The binder covers a mostly helical face of cytochrome c from a Gammaproteobacteria bacterium, where small and nonpolar residues lie beside a charged C-terminal stretch. Every structure and outcome here is predicted by computation, and no binding has been measured.

Target: MSVRLTLLSFAASSMILSSGIASADEGAIGYRQKVMDAVGGTMQAMVAIAKQEVPHGAHLKVHAANMAGLASIAGDVFPAGSGGGDSDALPAIWTDAAGFQERLDAFQAAATQLDAVVSSGDMSKFGEALGGLGQSCKGCHDNFKAE

Starting binder: SKNSEERDFYTAPWIYGLLMKLRNSKDKAELEAAFDEIASLLRKLIKKNKDDPKKVSNYQEVLDILKPYYAVSMAGEPGSEEDLKKMIDLLFAQ

Modelled complex:
């Protein structure tokens, strides 16, 4: 008896899935913002360590690995149709897809390089690698994010 | 704006990395390129933040320290570690 009721309830829920699809642009914009917040927070944590505000140099390996991971998915959070509304994403992301991909590649390369430097244990290059990451973040935002 | 301030936040680590290049490089072309880029970025930050006297003062003081630091590096001598630290502290002073 209860098994049949479960199946019928699931079939009725297909209308809810259609509603979910209709709100996909808001979901994509919100998710993108959370991913970018994680990028920003990870950068802020590494800057705080670099400034010696906290004695957590050993945490850099976690933050650098996390940043490389975030960089690997950053391109996925800009699906077509996810501009507009409350989004600060400029239309150029989609109208100049090649230029945007170049900025994503620069971010991914900078994040990967920082992770390699931190993982190596040779911290003599950490400052330059963090600087390259900062440059890549600013470069994308200057061209593809609203003022 | 929040987006404008966020861009300034990412510019500071960029300048920090260029300062490390200025400290570490023995290639005069690299030193000159790093100096020119730091100076350009700092002048843009000063212009953008003209209504924040604390930020303007901090960035201008970095510029003032940078010039003699660069001259010492170009002469093949190690720059002052205290001057480098002061530039870094001013850069991140918010």
């Amino acid at each position: 008896m209860s098994v049949r009721l479960t199946l019928l309830s699931f079939a009725a829920s297909s209308m809810i899935l259609s509603s979910g699809i209709a709100s996909a642009d808001e979901g994509a914009i919100g998710y993108r913002q959370k991913v970018m917040d994680a990028v920003g927070g990870t950068m802020q944590a590494m800057v705080a360590i670099a400034k010696q505000e906290v004695p957590h140099g050993a945490h850099l390996k976690v933050h650098a690995a996390n940043m490389a991971g975030l960089a690997s998915i950053a391109g996925d959070v800009f699906p077509a149709g996810s501009g507009g509304g409350d989004s600060d994403a400029l239309p150029a992301i989609w109208t100049d897809a090649a230029g945007f991909q170049e900025r994503l590649d620069a971010f991914q390369a900078a994040a990967t390089q920082l992770d390699a430097v931190v993982s190596s244990g040779d911290m003599s290059k950490f400052g330059e690698a963090l600087g390259g990451l900062g440059q890549s973040c600013k470069g994308c935002h200057d061209n593809f994010k609203a003022e | 704006s929040k987006n404008s301030e966020e861009r300034d936040f990412y510019t500071a680590p960029w300048i920090y990395g260029l300062l490390m290049k200025l400290r570490n490089s023995k290639d005069k072309a690299e030193l000159e390129a790093a100096f020119d880029e730091i100076a350009s970025l700092l002048r843009k930050l000063i212009k953008k933040n003209k209504d924040d006297p604390k930020k303007v003062s901090n960035y201008q003081e970095v510029l003032d320290i940078l010039k003699p630091y660069y001259a010492v590096s170009m002469a093949g001598e190690p720059g002052s570690e205290e001057d480098l630290k002061k530039m870094i502290d001013l850069l991140f002073a918010q």

The binder's first helix runs from target D88 and K145, past K138 and M43, to G127, while binder F92 in the fourth helix meets target V47 and K51. Each step makes substitutions in the reference, the best binder so far.

Introduced into the starting binder, Y10→I + F92→L is a predicted setback for binding. Isoleucine keeps tyrosine's contacts with target C137, K138 and H141 but loses M43, perhaps through shorter reach. L92 still meets target V47 and K51, adding a backbone hydrogen bond to K51, while binder R7 loses its salt bridge to target E147.

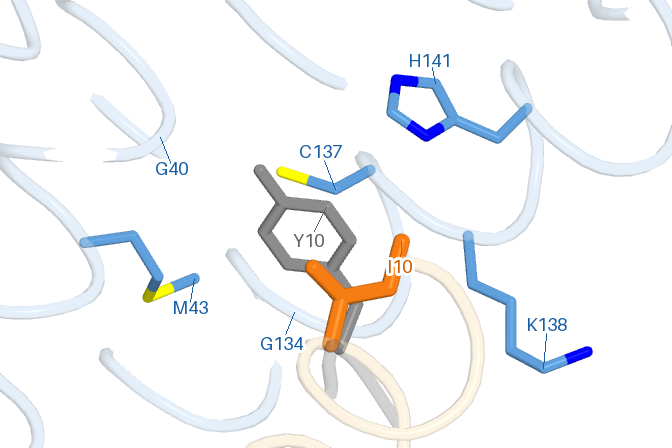
Y10→I near target M43, C137, K138 and H141, with the old side chain gray, the new one orange and target residues blue. The close-ups each come from a single predicted structure, whose polar contacts are dashed; a bond that most other predictions lack is treated as absent in the text.

In the modelled complex, E6→Y + W14→T reduces affinity. Y6 trades the salt bridge with target K145 for a hydrogen bond to D37 and contact with H141. T14 hydrogen-bonds to the target's Q135 backbone but no longer reaches K138. The new bonds apparently do not repay the lost charge pair and broad ring.

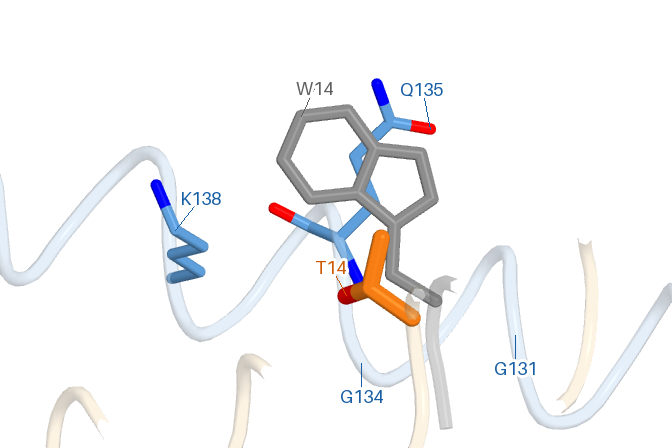
W14→T beside target Q135 and K138.

Once Y10→K + W14→S is made, the predicted interaction is severely undermined. The variant has no reliable placement on the target. Both aromatic rings that lay against target K138 are gone, and a lysine there could add repulsion.

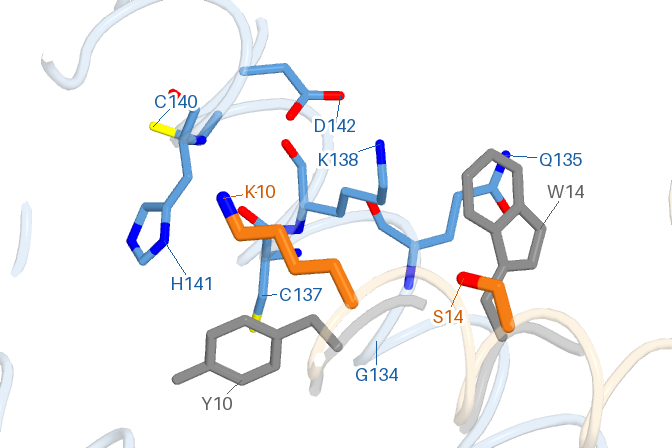
Y10→K + W14→S overlaid on the reference pose, near target Q135, C137, K138 and H141.

S1→T + M20→S is expected to lower affinity. Binder residue 1 only grazes target E147 either way, and serine, like methionine, touches target G127. The contacts do not explain the loss, though serine offers less nonpolar surface.

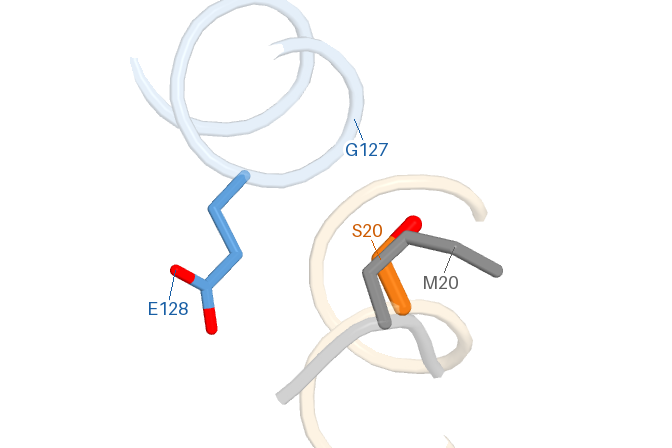
M20→S beside target G127 and E128.

In silico, affinity falls sharply with G17→I + F92→L, and no dependable pose emerges. Binder G17 skims target G127, E128 and G131, where a branched side chain may not fit. F92→L allowed a pose earlier, which casts suspicion on I17.

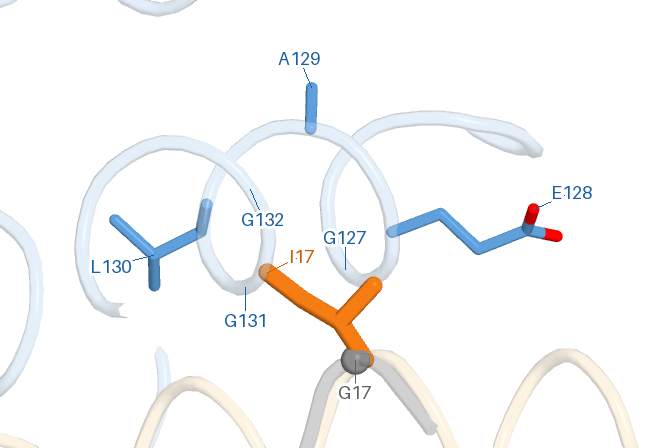
G17→I overlaid on the reference pose, facing target G127, E128 and G131.

Relative to the reference, E6→T + R7→I weakens the predicted association. Arginine bridges to target D142 and E147 and hydrogen-bonds to the backbone of H141, K145 and A146. Isoleucine can do neither and simply rests against target K138. T6 touches target H141 but gives up the K145 salt bridge.

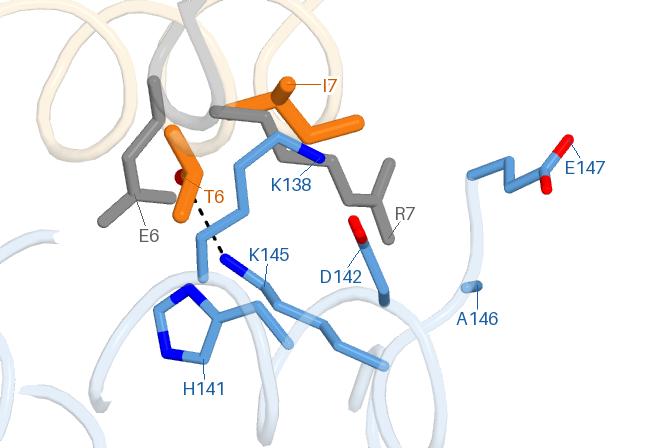
E6→T + R7→I near target K138, H141, D142, K145 and E147.

Introduced into this binder, P13→V + K85→R is a large predicted improvement for binding. Proline touched target M43, whereas valine settles against L130 and G134, and binder E6 gains a hydrogen bond to target H141. Valine may suit this nonpolar patch while restoring the backbone NH that proline denies the first helix. Residue 85, in the fourth helix, has no lasting target contact either way, but its share cannot be separated. Both substitutions enter the new reference.

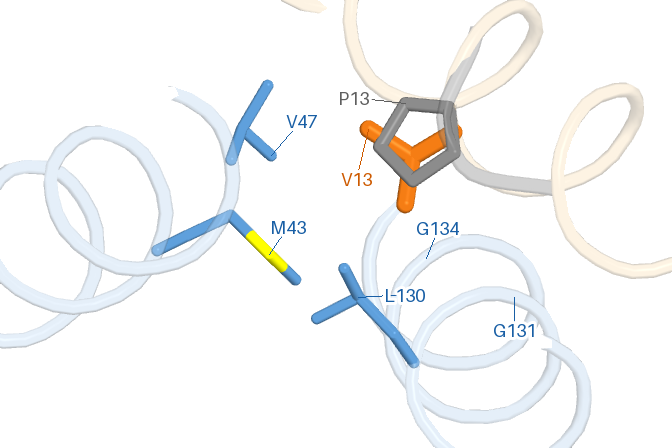
P13→V among target M43, V47, L130 and G134.

In the modelled complex, D36→N + D51→K is roughly neutral for affinity. Neither position, in the binder's second helix and a loop respectively, engages the target steadily before or after. The reference stays as it is.

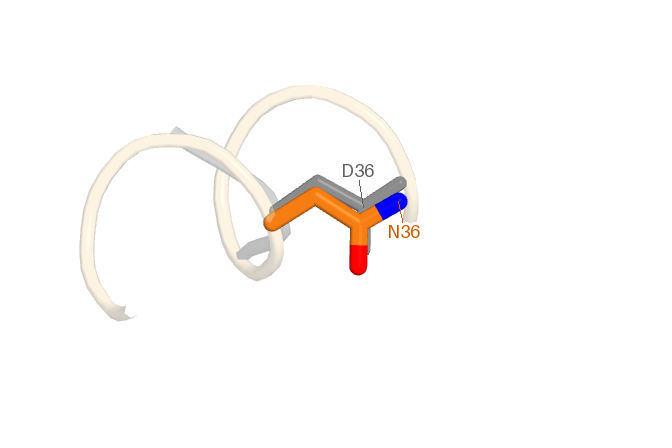
D36→N, with no target residue close enough to draw.

Once Y10→S + V13→K is made, the predicted interaction is badly undermined, leaving no trustworthy pose. Serine removes the ring lying against target M43, C137 and K138, and lysine brings a charge to the nonpolar spot at L130 and G134. Either could be responsible.

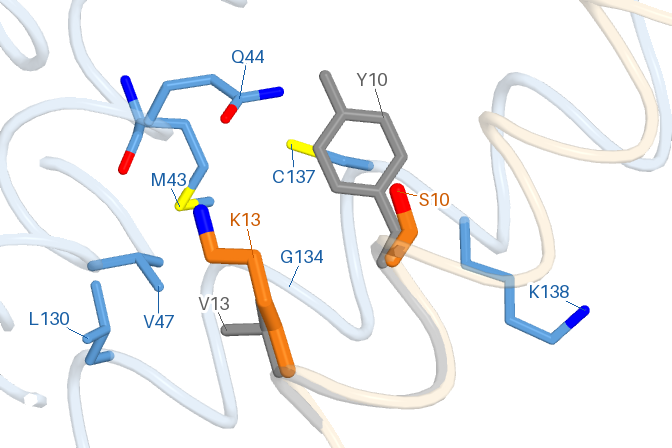
Y10→S + V13→K overlaid on the reference pose, near target M43, L130, G134, C137 and K138.

Y10→R + F92→I is expected to lower affinity greatly. Again the binder cannot be placed with confidence. F92 only brushes target K51 in this reference, so the likelier cause is a positive charge replacing the ring beside target K138.

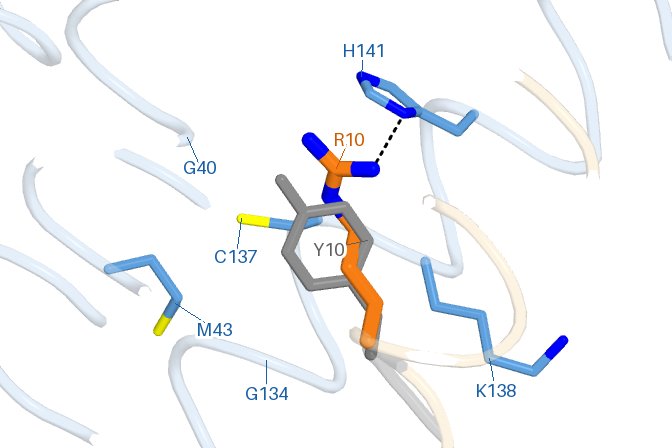
Y10→R near target M43, C137, K138 and H141.

In silico, affinity declines steeply with R7→Y + Y10→H. Y7 keeps the hydrogen bonds to the target backbone but cannot form the salt bridge to D142. The smaller, more polar H10 holds target C137 and K138 but loses M43, as isoleucine did. Binder E6 also loses its bond to target H141.

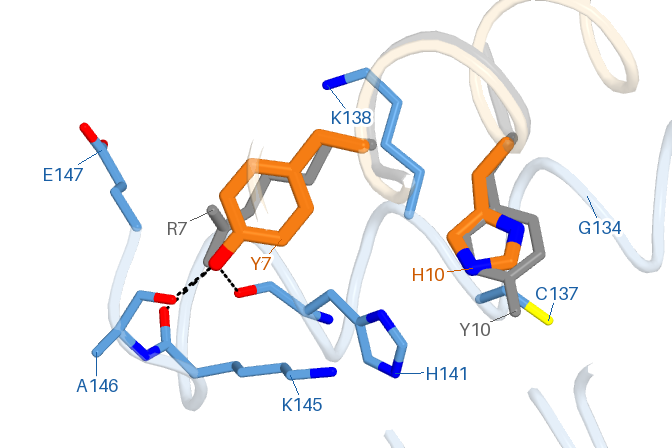
R7→Y + Y10→H near target C137, K138, H141, K145 and E147.

Relative to the reference, N3→S + F92→E leaves the predicted association about the same. Serine drops the hydrogen bond to target D88 but keeps the one to the A146 backbone. E92 lies against target K51, binder K21 gains a salt bridge to target E128, and binder E6 loses its H141 bond. Gains and losses may cancel, and neither substitution is kept.

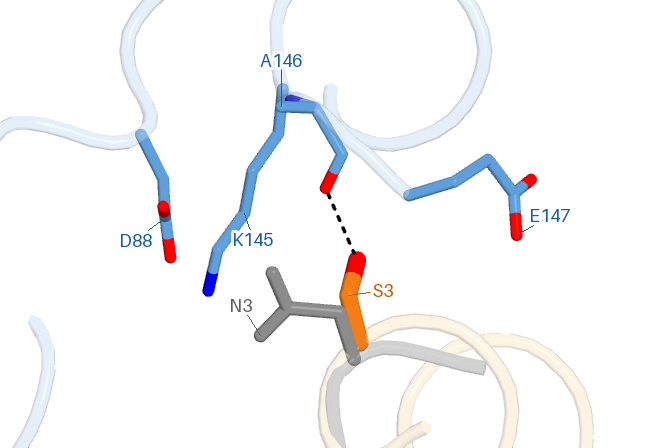
N3→S near target D88, A146 and E147.

Introduced into this binder, F9→Y + T11→I is a predicted setback. Y9 retains target Q44 but loses M43 and V47, possibly because its hydroxyl suits that nonpolar surface poorly. I11 meets target K138 as threonine did. Binder K44 also comes close to K138, a potentially repulsive pairing.

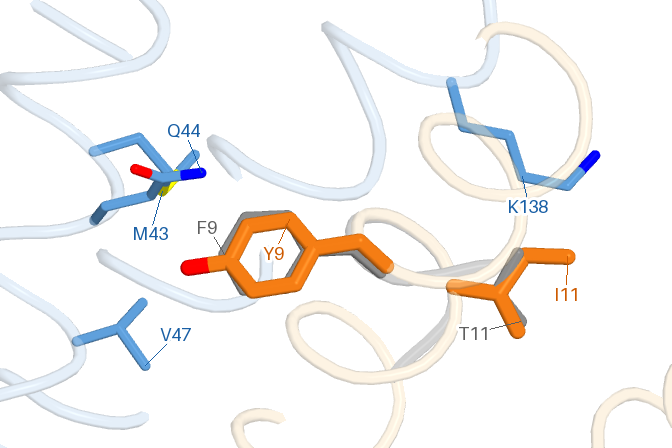
F9→Y + T11→I near target M43, Q44, V47 and K138.

In the modelled complex, E6→T + G17→Y strongly reduces affinity, and no credible pose remains. Threonine removes the glutamate that engaged target H141 and K145, but an earlier variant carrying it still had a pose. As with isoleucine at 17, crowding against target G127 and G131 is the more plausible cause.

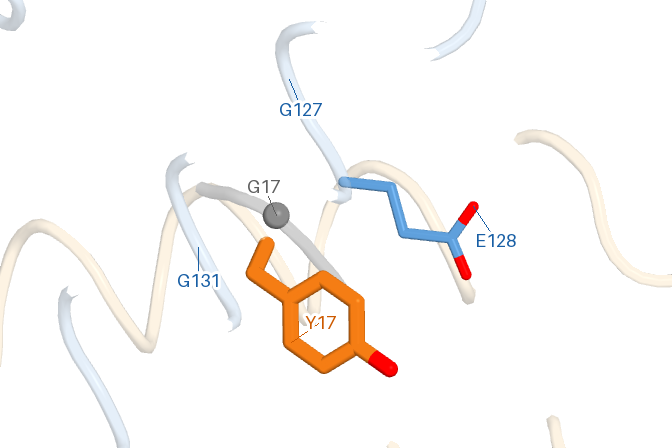
G17→Y facing target G127, E128 and G131.

Once D36→N + N58→Y is made, the predicted interaction is greatly strengthened. Neither residue contacts the target steadily, before or after. Elsewhere, binder Y16 gains target A50, binder R85 hydrogen-bonds to the target's K51 backbone, and binder F92 regains target V47. D36→N was neutral alongside D51→K, so Y58 in the third helix may be adjusting how the binder's helices sit, though it is never tested alone. Both substitutions are kept.

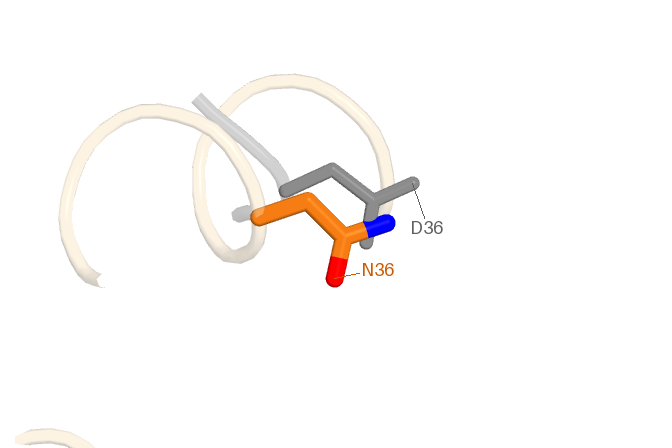
D36→N, with no target residue within drawing range.

The best design overall carries P13→V + D36→N + N58→Y + K85→R. It has a confidently modelled interface and is predicted to bind far better than the start.

Final binder: SKNSEERDFYTAVWIYGLLMKLRNSKDKAELEAAFNEIASLLRKLIKKNKDDPKKVSYYQEVLDILKPYYAVSMAGEPGSEEDLRKMIDLLFAQ

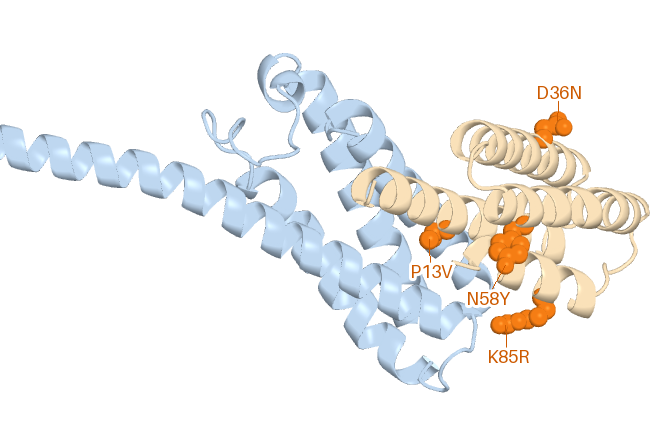
The whole final complex, with the target pale blue, the binder pale orange and side chains that differ from the start as orange spheres.

Since every step pairs substitutions, the preferences of single positions remain inferences. The predictions favor a first helix that presents F9 to target M43 and V47, Y10 to M43, C137 and K138, and W14 to Q135 and K138. They favor nonpolar valine at binder position 13 against target L130 and G134, glycine at 17 opposite target G131, and methionine over serine at 20. At the charged end, they favor binder E6 facing target K145 and binder R7 facing target D142, E147 and the nearby backbone. Binder positions 3 and 92 appear more forgiving, and positions outside the interface, such as 58, may matter indirectly. The predictions disfavor bulk at 17, positive charge at 10 or 13, smaller replacements for Y10 and W14, and giving up the salt bridges at 6 and 7.